The site on small nuclear ribonucleoprotein E from Pseudogymnoascus destructans poses a mixed chemical problem: its strands offer hydrophobic side chains and backbone hydrogen-bonding groups, with charged residues close by. A binder has to cover the greasy surface while satisfying those polar groups. Here the binder is a nanobody, numbered sequentially rather than by an antibody scheme.

Target: MTGRGGGGGGGRRVLLPPINMIFKLLQTNSTVSIWLYEQIAIRIEGKIRGFDEFMNLVIDDAIEVGQITKTNETETRRPLGRILLKGDNVSLIQSLSV

Starting nanobody: EVQLVESGGGLVQPGGSLRLSCAASGRTSSALLMAWFRQAPGQEREFVAGIIWSSGLPLYADSVRGRFTNSRDNSKNTLYLQMNSLRAEDTAVYYCAAESSSRWIITLNRADFDYWGQGTLVTVSS

The two are predicted to dock like this:
């Protein structure tokens, strides 16, 4: 599923990767793309440095990536540094590594 | 409303240790990020360490990782900062801060924190 809001308006649970997969992404220092619940206009790219049982994520080298929309014709990229991403807003974690 | 009161600052020799406390009141917003910032004379406040209140997940600035430890006591609504191996460059006023938020992304900049204590002075001198 790409370019669309997950869980918007429907109330359906979004399947998240198991904790083991998140731990593996951390161990391999993988760059990930994180999709946000109910905020389809942006994604977060970066490296997972920590997480907890509520899926709160500490992201290093984070970049806010503005998606192409009807009113915005180009992808935008804004560096954020190290951030906390609240777990209840995470809908999908996608490895950008090969 | 959240009120924050820091304590535990003082004078210490290089290599020494101090433990700071931040008592929080009016903490009704669960899942707040609470943090320590510091400000040396003539400099801006900088992030030092943080903790996600609900889980205890810690965050550290690179300059303090391995030397400082965040922790919390939910029963006392108190945030702690254990500072070990102190150096002269750690001299600053240390502030407790809280992010109270509808935000899903919290940067570690002072602008993302809405509540501040009055600070406690830490002096590291040889």
């Amino acid at each position: 599923m790409t370019g669309r809001g997950g869980g918007g308006g429907g109330g359906r649970r979004v399947l998240l990767p198991p904790i083991n997969m998140i731990f593996k992404l951390l161990q391999t220092n993988s760059t990930v793309s994180i999709w946000l619940y109910e905020q389809i206009a942006i994604r977060i790219e970066g490296k997972i440095r920590g997480f907890d049982e509520f899926m709160n994520l500490v992201i290093d080298d984070a970049i806010e990536v503005g998606q192409i929309t009807k009113t915005n014709e180009t992808e935008t990229r804004r560096p954020l540094g190290r951030i906390l991403l609240k777990g209840d807003n995470v809908s999908l974690i996608q490895s950008l590594s090969v | 409303e959240v009120q924050l009161v820091e304590s535990g600052g003082g004078l210490v020799q290089p290599g020494g240790s101090l433990r700071l406390s931040c008592a929080a009141s009016g903490r009704t917003s669960s899942a707040l990020l609470m943090a320590w910032f510091r400000q040396a004379p003539g400099q801006e406040r900088e992030f030092v360490a943080g903790i996600i209140w609900s889980s205890g997940l810690p965050l550290y600035a690179d300059s303090v990782r391995g030397r400082f430890t965040n922790s919390r006591d939910n029963s006392k609504n108190t945030l702690y900062l254990q500072m070990n191996s102190l150096r002269a460059e750690d001299t600053a006023v240390y502030y407790c801060a809280a992010e109270s938020s509808s935000r899903w992304i919290i940067t570690l900049n002072r602008a993302d924190f809405d509540y501040w204590g009055q600070g406690t002075l830490v002096t590291v001198s040889s």

All structures and binding changes below come from computation, not laboratory measurement. Mutations always refer to the binder. Each mutant is made from, and compared with, the reference: the best design so far, initially the starting nanobody.

## Mutant 1

Problem: How would binding shift if the binder took on L57F+I106A?

Solution: It would probably weaken greatly, and the model finds no reliable pose. In the reference, CDR2's L57 rests on target F51, while CDR3's I106 lies against target L84 and K86 and pairs its backbone with L84. Alanine could keep that pairing but offers less surface, and phenylalanine may fit poorly. Either could be responsible.

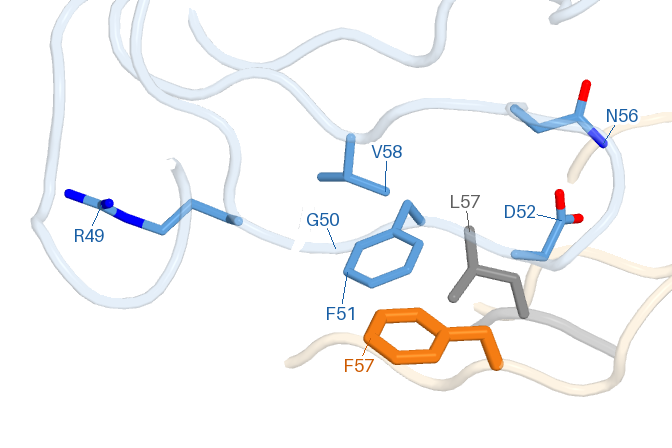
L57F near target F51, D52 and V58, with the old side chain gray, the new one orange and target residues blue. Each close-up shows one of several predicted models, with close polar atoms joined by dashes; only those that persist from model to model count as bonds in the text.

## Mutant 2

Problem: Would S55L+L108D help or hurt the interaction?

Solution: It is predicted to hurt badly, leaving the docking uncertain. Binder S55 in CDR2 hydrogen-bonds to target D52, which a leucine side chain cannot do. Binder L108 in CDR3 leans on target R82. Aspartate might seem a natural partner for arginine, but it sacrifices nonpolar contact.

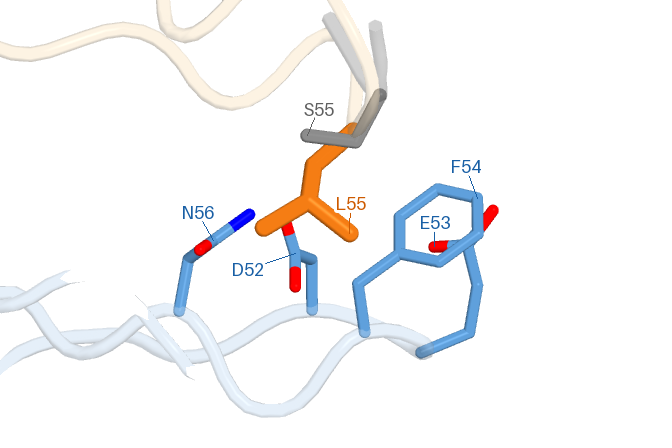
S55L, laid onto the reference pose, near target D52, E53 and F54.

## Mutant 3

Problem: By your best estimate, does L33Y+L57N strengthen, weaken or preserve binding?

Solution: It weakens binding sharply, by this estimate, and no dependable complex emerges. The reference sets CDR1's L33 against target L84 and its L57 against target F51. Tyrosine may crowd the former, while asparagine brings a polar amide to the latter.

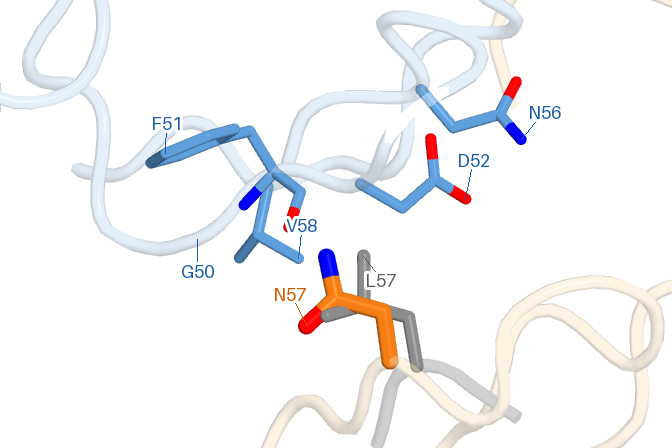
L57N near target F51, N56 and V58.

## Mutant 4

Problem: What happens to affinity when S54T+L57M is introduced?

Solution: Predicted affinity holds about steady, so the reference stays. In CDR2, S54 only grazes target F54 and N56, whereas threonine settles against that phenylalanine. Binder M57 keeps the contact with target F51 and reaches D52. Flexible and nonpolar, methionine appears to be a fair substitute for leucine.

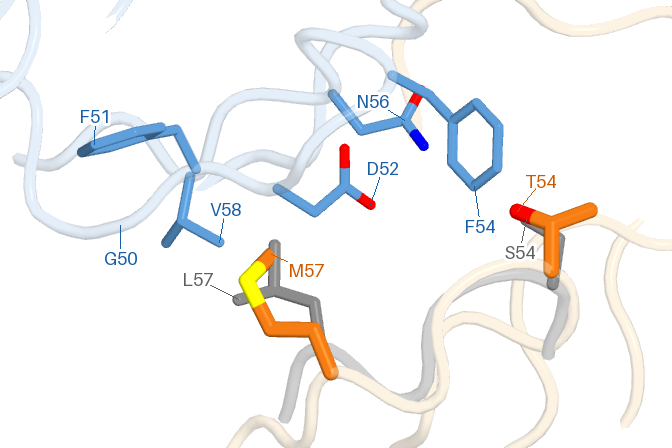
S54T+L57M near target F51, D52 and F54.

## Mutant 5

Problem: State whether L33R+I105L is favourable or unfavourable for binding.

Solution: It is predicted to be very unfavourable, with no convincing pose. Arginine puts a charge where binder L33 meets hydrophobic target L84. CDR3's I105 nestles against target I44 and I83, and leucine's different branching could alter that fit. The charge seems the likelier cause, but neither mutation is tested alone.

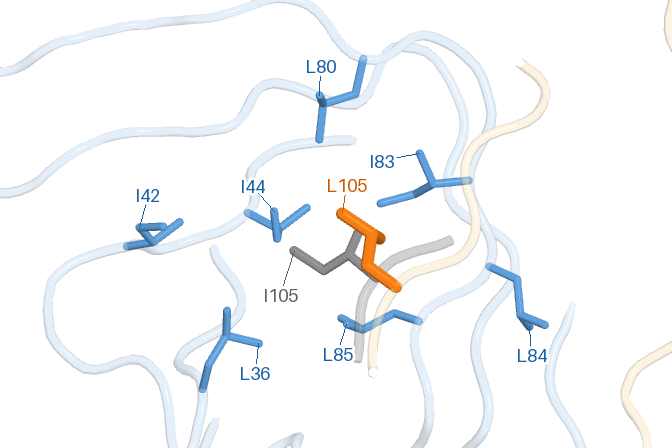
I105L near target I44, I83 and L85.

## Mutant 6

Problem: How would binding shift with S101W+L108D?

Solution: It would likely weaken greatly, as the model cannot place the binder with confidence. CDR3's S101 just brushes target K86, and there may be no room for tryptophan. L108D again replaces the leucine beside target R82. Its presence in mutant 2 as well casts suspicion on it without proving the case.

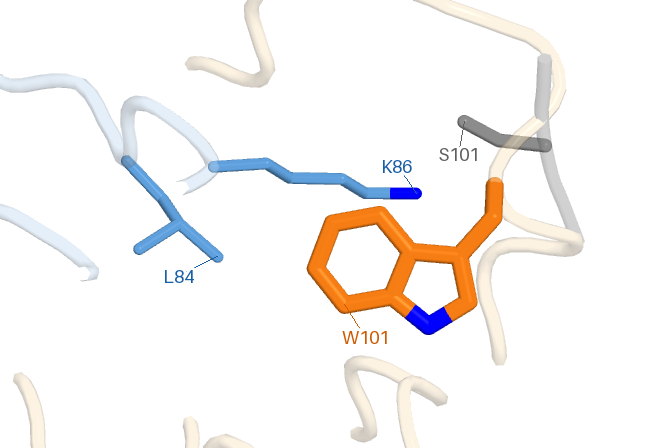
S101W, laid onto the reference pose, near target L84 and K86.

## Mutant 7

Problem: Would S54G+E99L help or hurt?

Solution: It is expected to hurt. Leucine cannot form the salt bridge between CDR3's E99 and target K86, and binder R103 also loses its backbone hydrogen bond to that lysine. Glycine gives up serine's faint touch on target F54 and N56. The losses around K86 plausibly matter more.

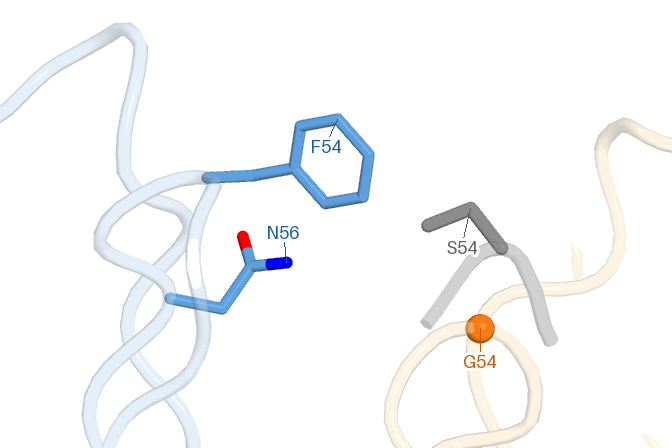
S54G near target F54 and N56.

## Mutant 8

Problem: Would you estimate that L33S+L57P strengthens, weakens or preserves binding?

Solution: It weakens binding severely, by this estimate, and yields no trustworthy pose. Serine offers little to cover target L84 in place of binder L33. Proline shortens the side chain facing target F51 and may distort the CDR2 backbone.

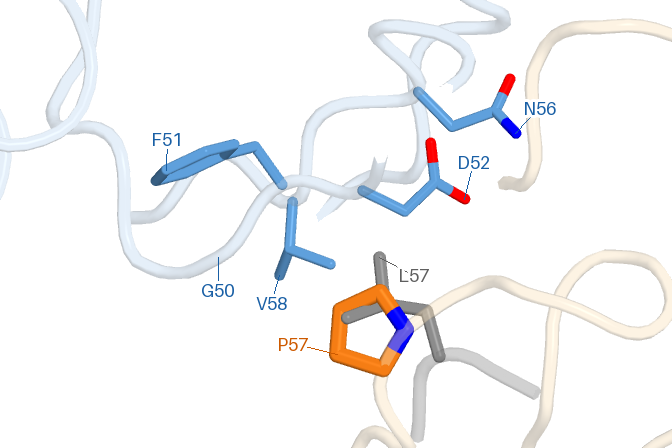
L57P, laid onto the reference pose, near target F51 and V58.

## Mutant 9

Problem: What happens to affinity with L57N+I105T?

Solution: Predicted affinity falls steeply, and the binder's placement becomes unreliable. Threonine keeps isoleucine's branching but is smaller and brings a hydroxyl toward target I44 and I83, while asparagine again faces target F51. Both mutations probably trade hydrophobic contact for the cost of burying polar groups.

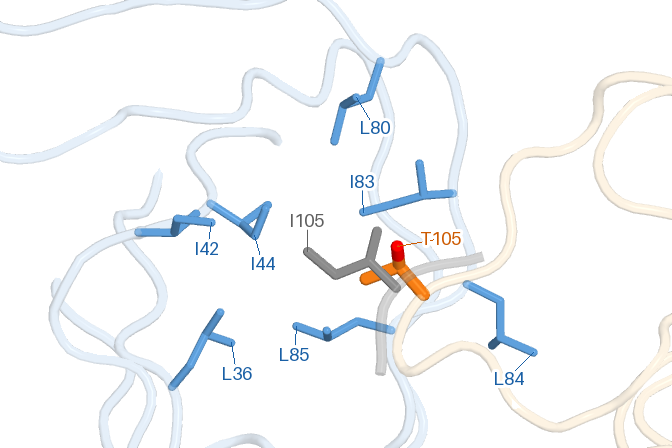
I105T near target I44, I83 and L85.

## Mutant 10

Problem: Is L57D+L108Y favourable or unfavourable for binding?

Solution: Strongly unfavourable, the model predicts, with no settled pose. Aspartate replaces the leucine on target F51 and may be repelled by nearby target D52. Tyrosine could in principle stack on target R82, but it needs more room than binder L108. Their separate effects are unknown.

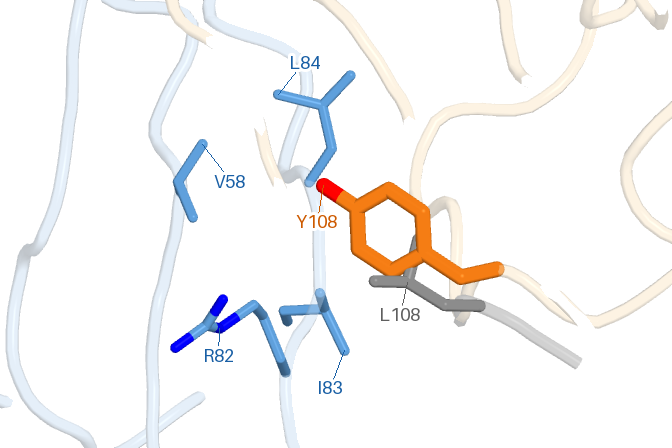
L108Y near target V58, R82 and L84.

## Mutant 11

Problem: How would binding shift if the binder took on L32F+W104P?

Solution: It would probably strengthen, and this mutant becomes the reference. CDR1's L32 has no consistent partner, but phenylalanine reaches target N56, L84 and K86. In CDR3, proline gives up tryptophan's contacts with target L36, Q39 and L85, yet still touches N89 and keeps the backbone hydrogen bond with K86. Binder I105 now reaches target L85.

The new ring may extend the hydrophobic cover while proline steadies the loop, though the gain belongs to the pair.

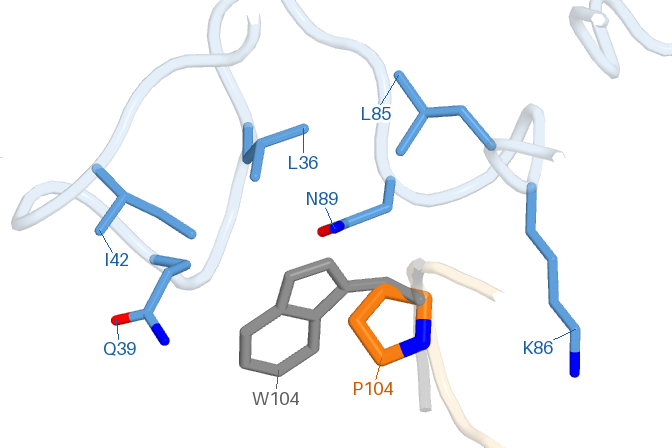
W104P near target L36, Q39, K86 and N89.

## Mutant 12

Problem: Would I105F+I106W help or hurt the interaction?

Solution: The prediction is that it hurts. Binder F105 adds target L36, I42 and L80 to isoleucine's partners, and W106 keeps the contacts of I106. Elsewhere, however, binder F32 leaves target L84, and target K86 loses both the E99 salt bridge and a hydrogen bond from the reference's S101 backbone. The larger rings may gain surface by displacing their neighbours.

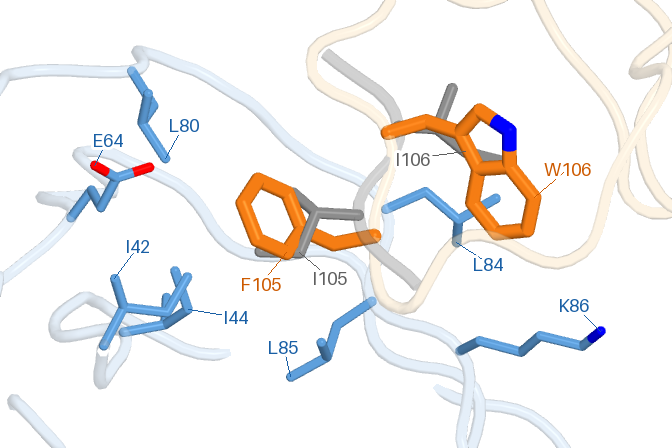
I105F+I106W near target I42, I44, L84 and K86.

## Mutant 13

Problem: What is your estimate for S101A+S102Y: is binding strengthened, weakened or preserved?

Solution: Roughly preserved, by this estimate, so neither mutation is kept. Binder A101 lacks serine's backbone hydrogen bond to target K86 and only skims it. Next along CDR3, S102 scarcely meets that lysine, whereas tyrosine lies against it and target D88. The loss and gain may cancel.

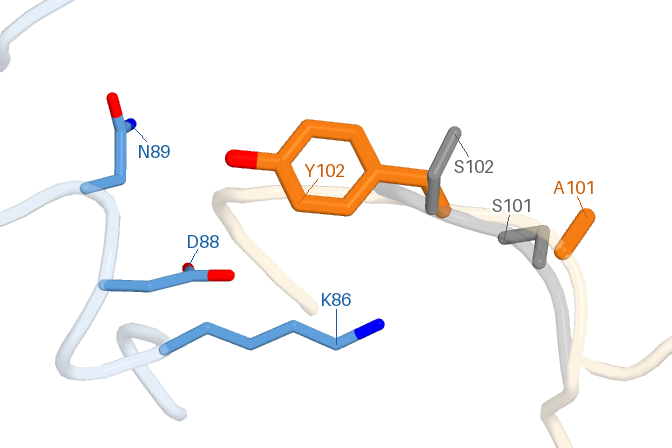
S101A+S102Y near target K86, D88 and N89.

## Mutant 14

Problem: What happens to affinity when S54Y+E99K is introduced?

Solution: Computed affinity falls. Tyrosine loses serine's light touch on target F54, and binder K99 finds no lasting partner. Binder F32 leaves target N56, and the backbones of binder S101 and R103 release target K86. Turning the salt bridge into a pair of positive charges may unsettle the loop.

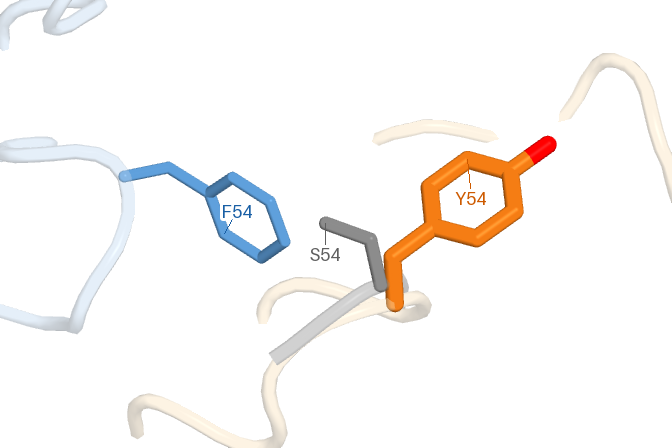
S54Y near target F54.

## Mutant 15

Problem: State whether I52G+P104Q is favourable or unfavourable for binding.

Solution: It is predicted to be highly unfavourable. Glycine removes the side chain with which CDR2's I52 covers target N56 and L84. Binder Q104 keeps its backbone link to target K86 and adds hydrogen bonds to target N89 and the Y37 backbone. These apparently cannot offset a gap over L84, the loss of proline's rigidity, or both.

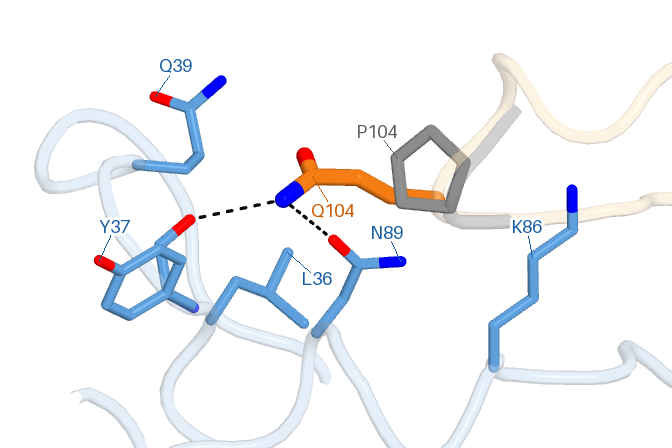
P104Q near target Y37, K86 and N89.

## Mutant 16

Problem: How would binding shift with S54F+E99W?

Solution: It would likely weaken. The binder's new phenylalanine fails to engage target F54. Tryptophan lies against target K86 but cannot form a salt bridge, and that lysine loses its contact with binder I106 and its hydrogen bonds to the S101 and R103 backbones. Every E99 replacement accompanies a mutation of S54, so the blame cannot be separated.

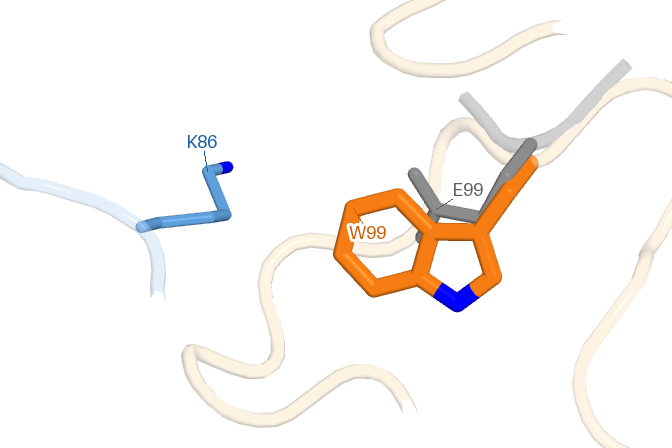
E99W near target K86.

## Mutant 17

Problem: Would I52V+S101G help or hurt?

Solution: It is predicted to help, and both mutations are kept. Binder V52 gives up target N56 but, unlike glycine, still covers L84. Binder L57 now reaches target N56, and L59 reaches target L84. Binder G101 retains the backbone hydrogen bond to target K86.

The smaller residues may let CDR2 settle closer. Yet target K86 loses the E99 salt bridge, the R103 backbone hydrogen bond and the I106 contact, so the contacts only partly explain the gain, and the salt bridge appears dispensable here.

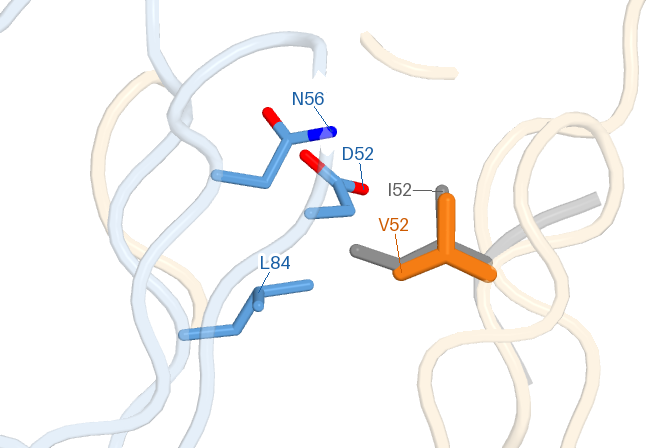
I52V near target D52, N56 and L84.

## What the target wants

The best design is mutant 17, carrying L32F+I52V+S101G+W104P. It is predicted to bind far better than the starting nanobody, with moderate confidence in its interface.

Final nanobody: EVQLVESGGGLVQPGGSLRLSCAASGRTSSAFLMAWFRQAPGQEREFVAGIVWSSGLPLYADSVRGRFTNSRDNSKNTLYLQMNSLRAEDTAVYYCAAESGSRPIITLNRADFDYWGQGTLVTVSS

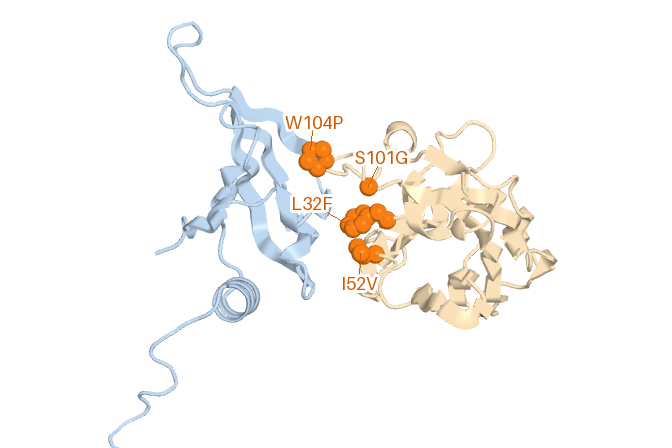
The whole final complex, with the target pale blue, the binder pale orange and side chains that differ from the start as orange spheres.

The predictions favour hydrophobic cover around target L84, supplied by binder F32, L33, V52, L59 and I106. They also favour leucine at binder position 57, facing target F51 and V58, where methionine seems tolerated, and isoleucine at 105, against target I44, I83 and L85.

Backbone hydrogen bonds align this surface: binder I106 with target L84, G101 and P104 with target K86, and Y60 with target R82. A small residue at binder position 101 and proline at 104 suit this arrangement. At the edges, binder S55 offers a hydroxyl to target D52, while target R82 takes a salt bridge from framework D62 and nonpolar contact from L108, despite the like charge of binder R65 nearby.

The predictions discourage polar or charged replacements at binder positions 33, 57, 105 and 108, enlarging 105 and 106 together, and stripping 52 to glycine. They also favour leaving E99 in place, even though its salt bridge is gone. Because all mutations come in pairs, these single-position preferences remain inferences.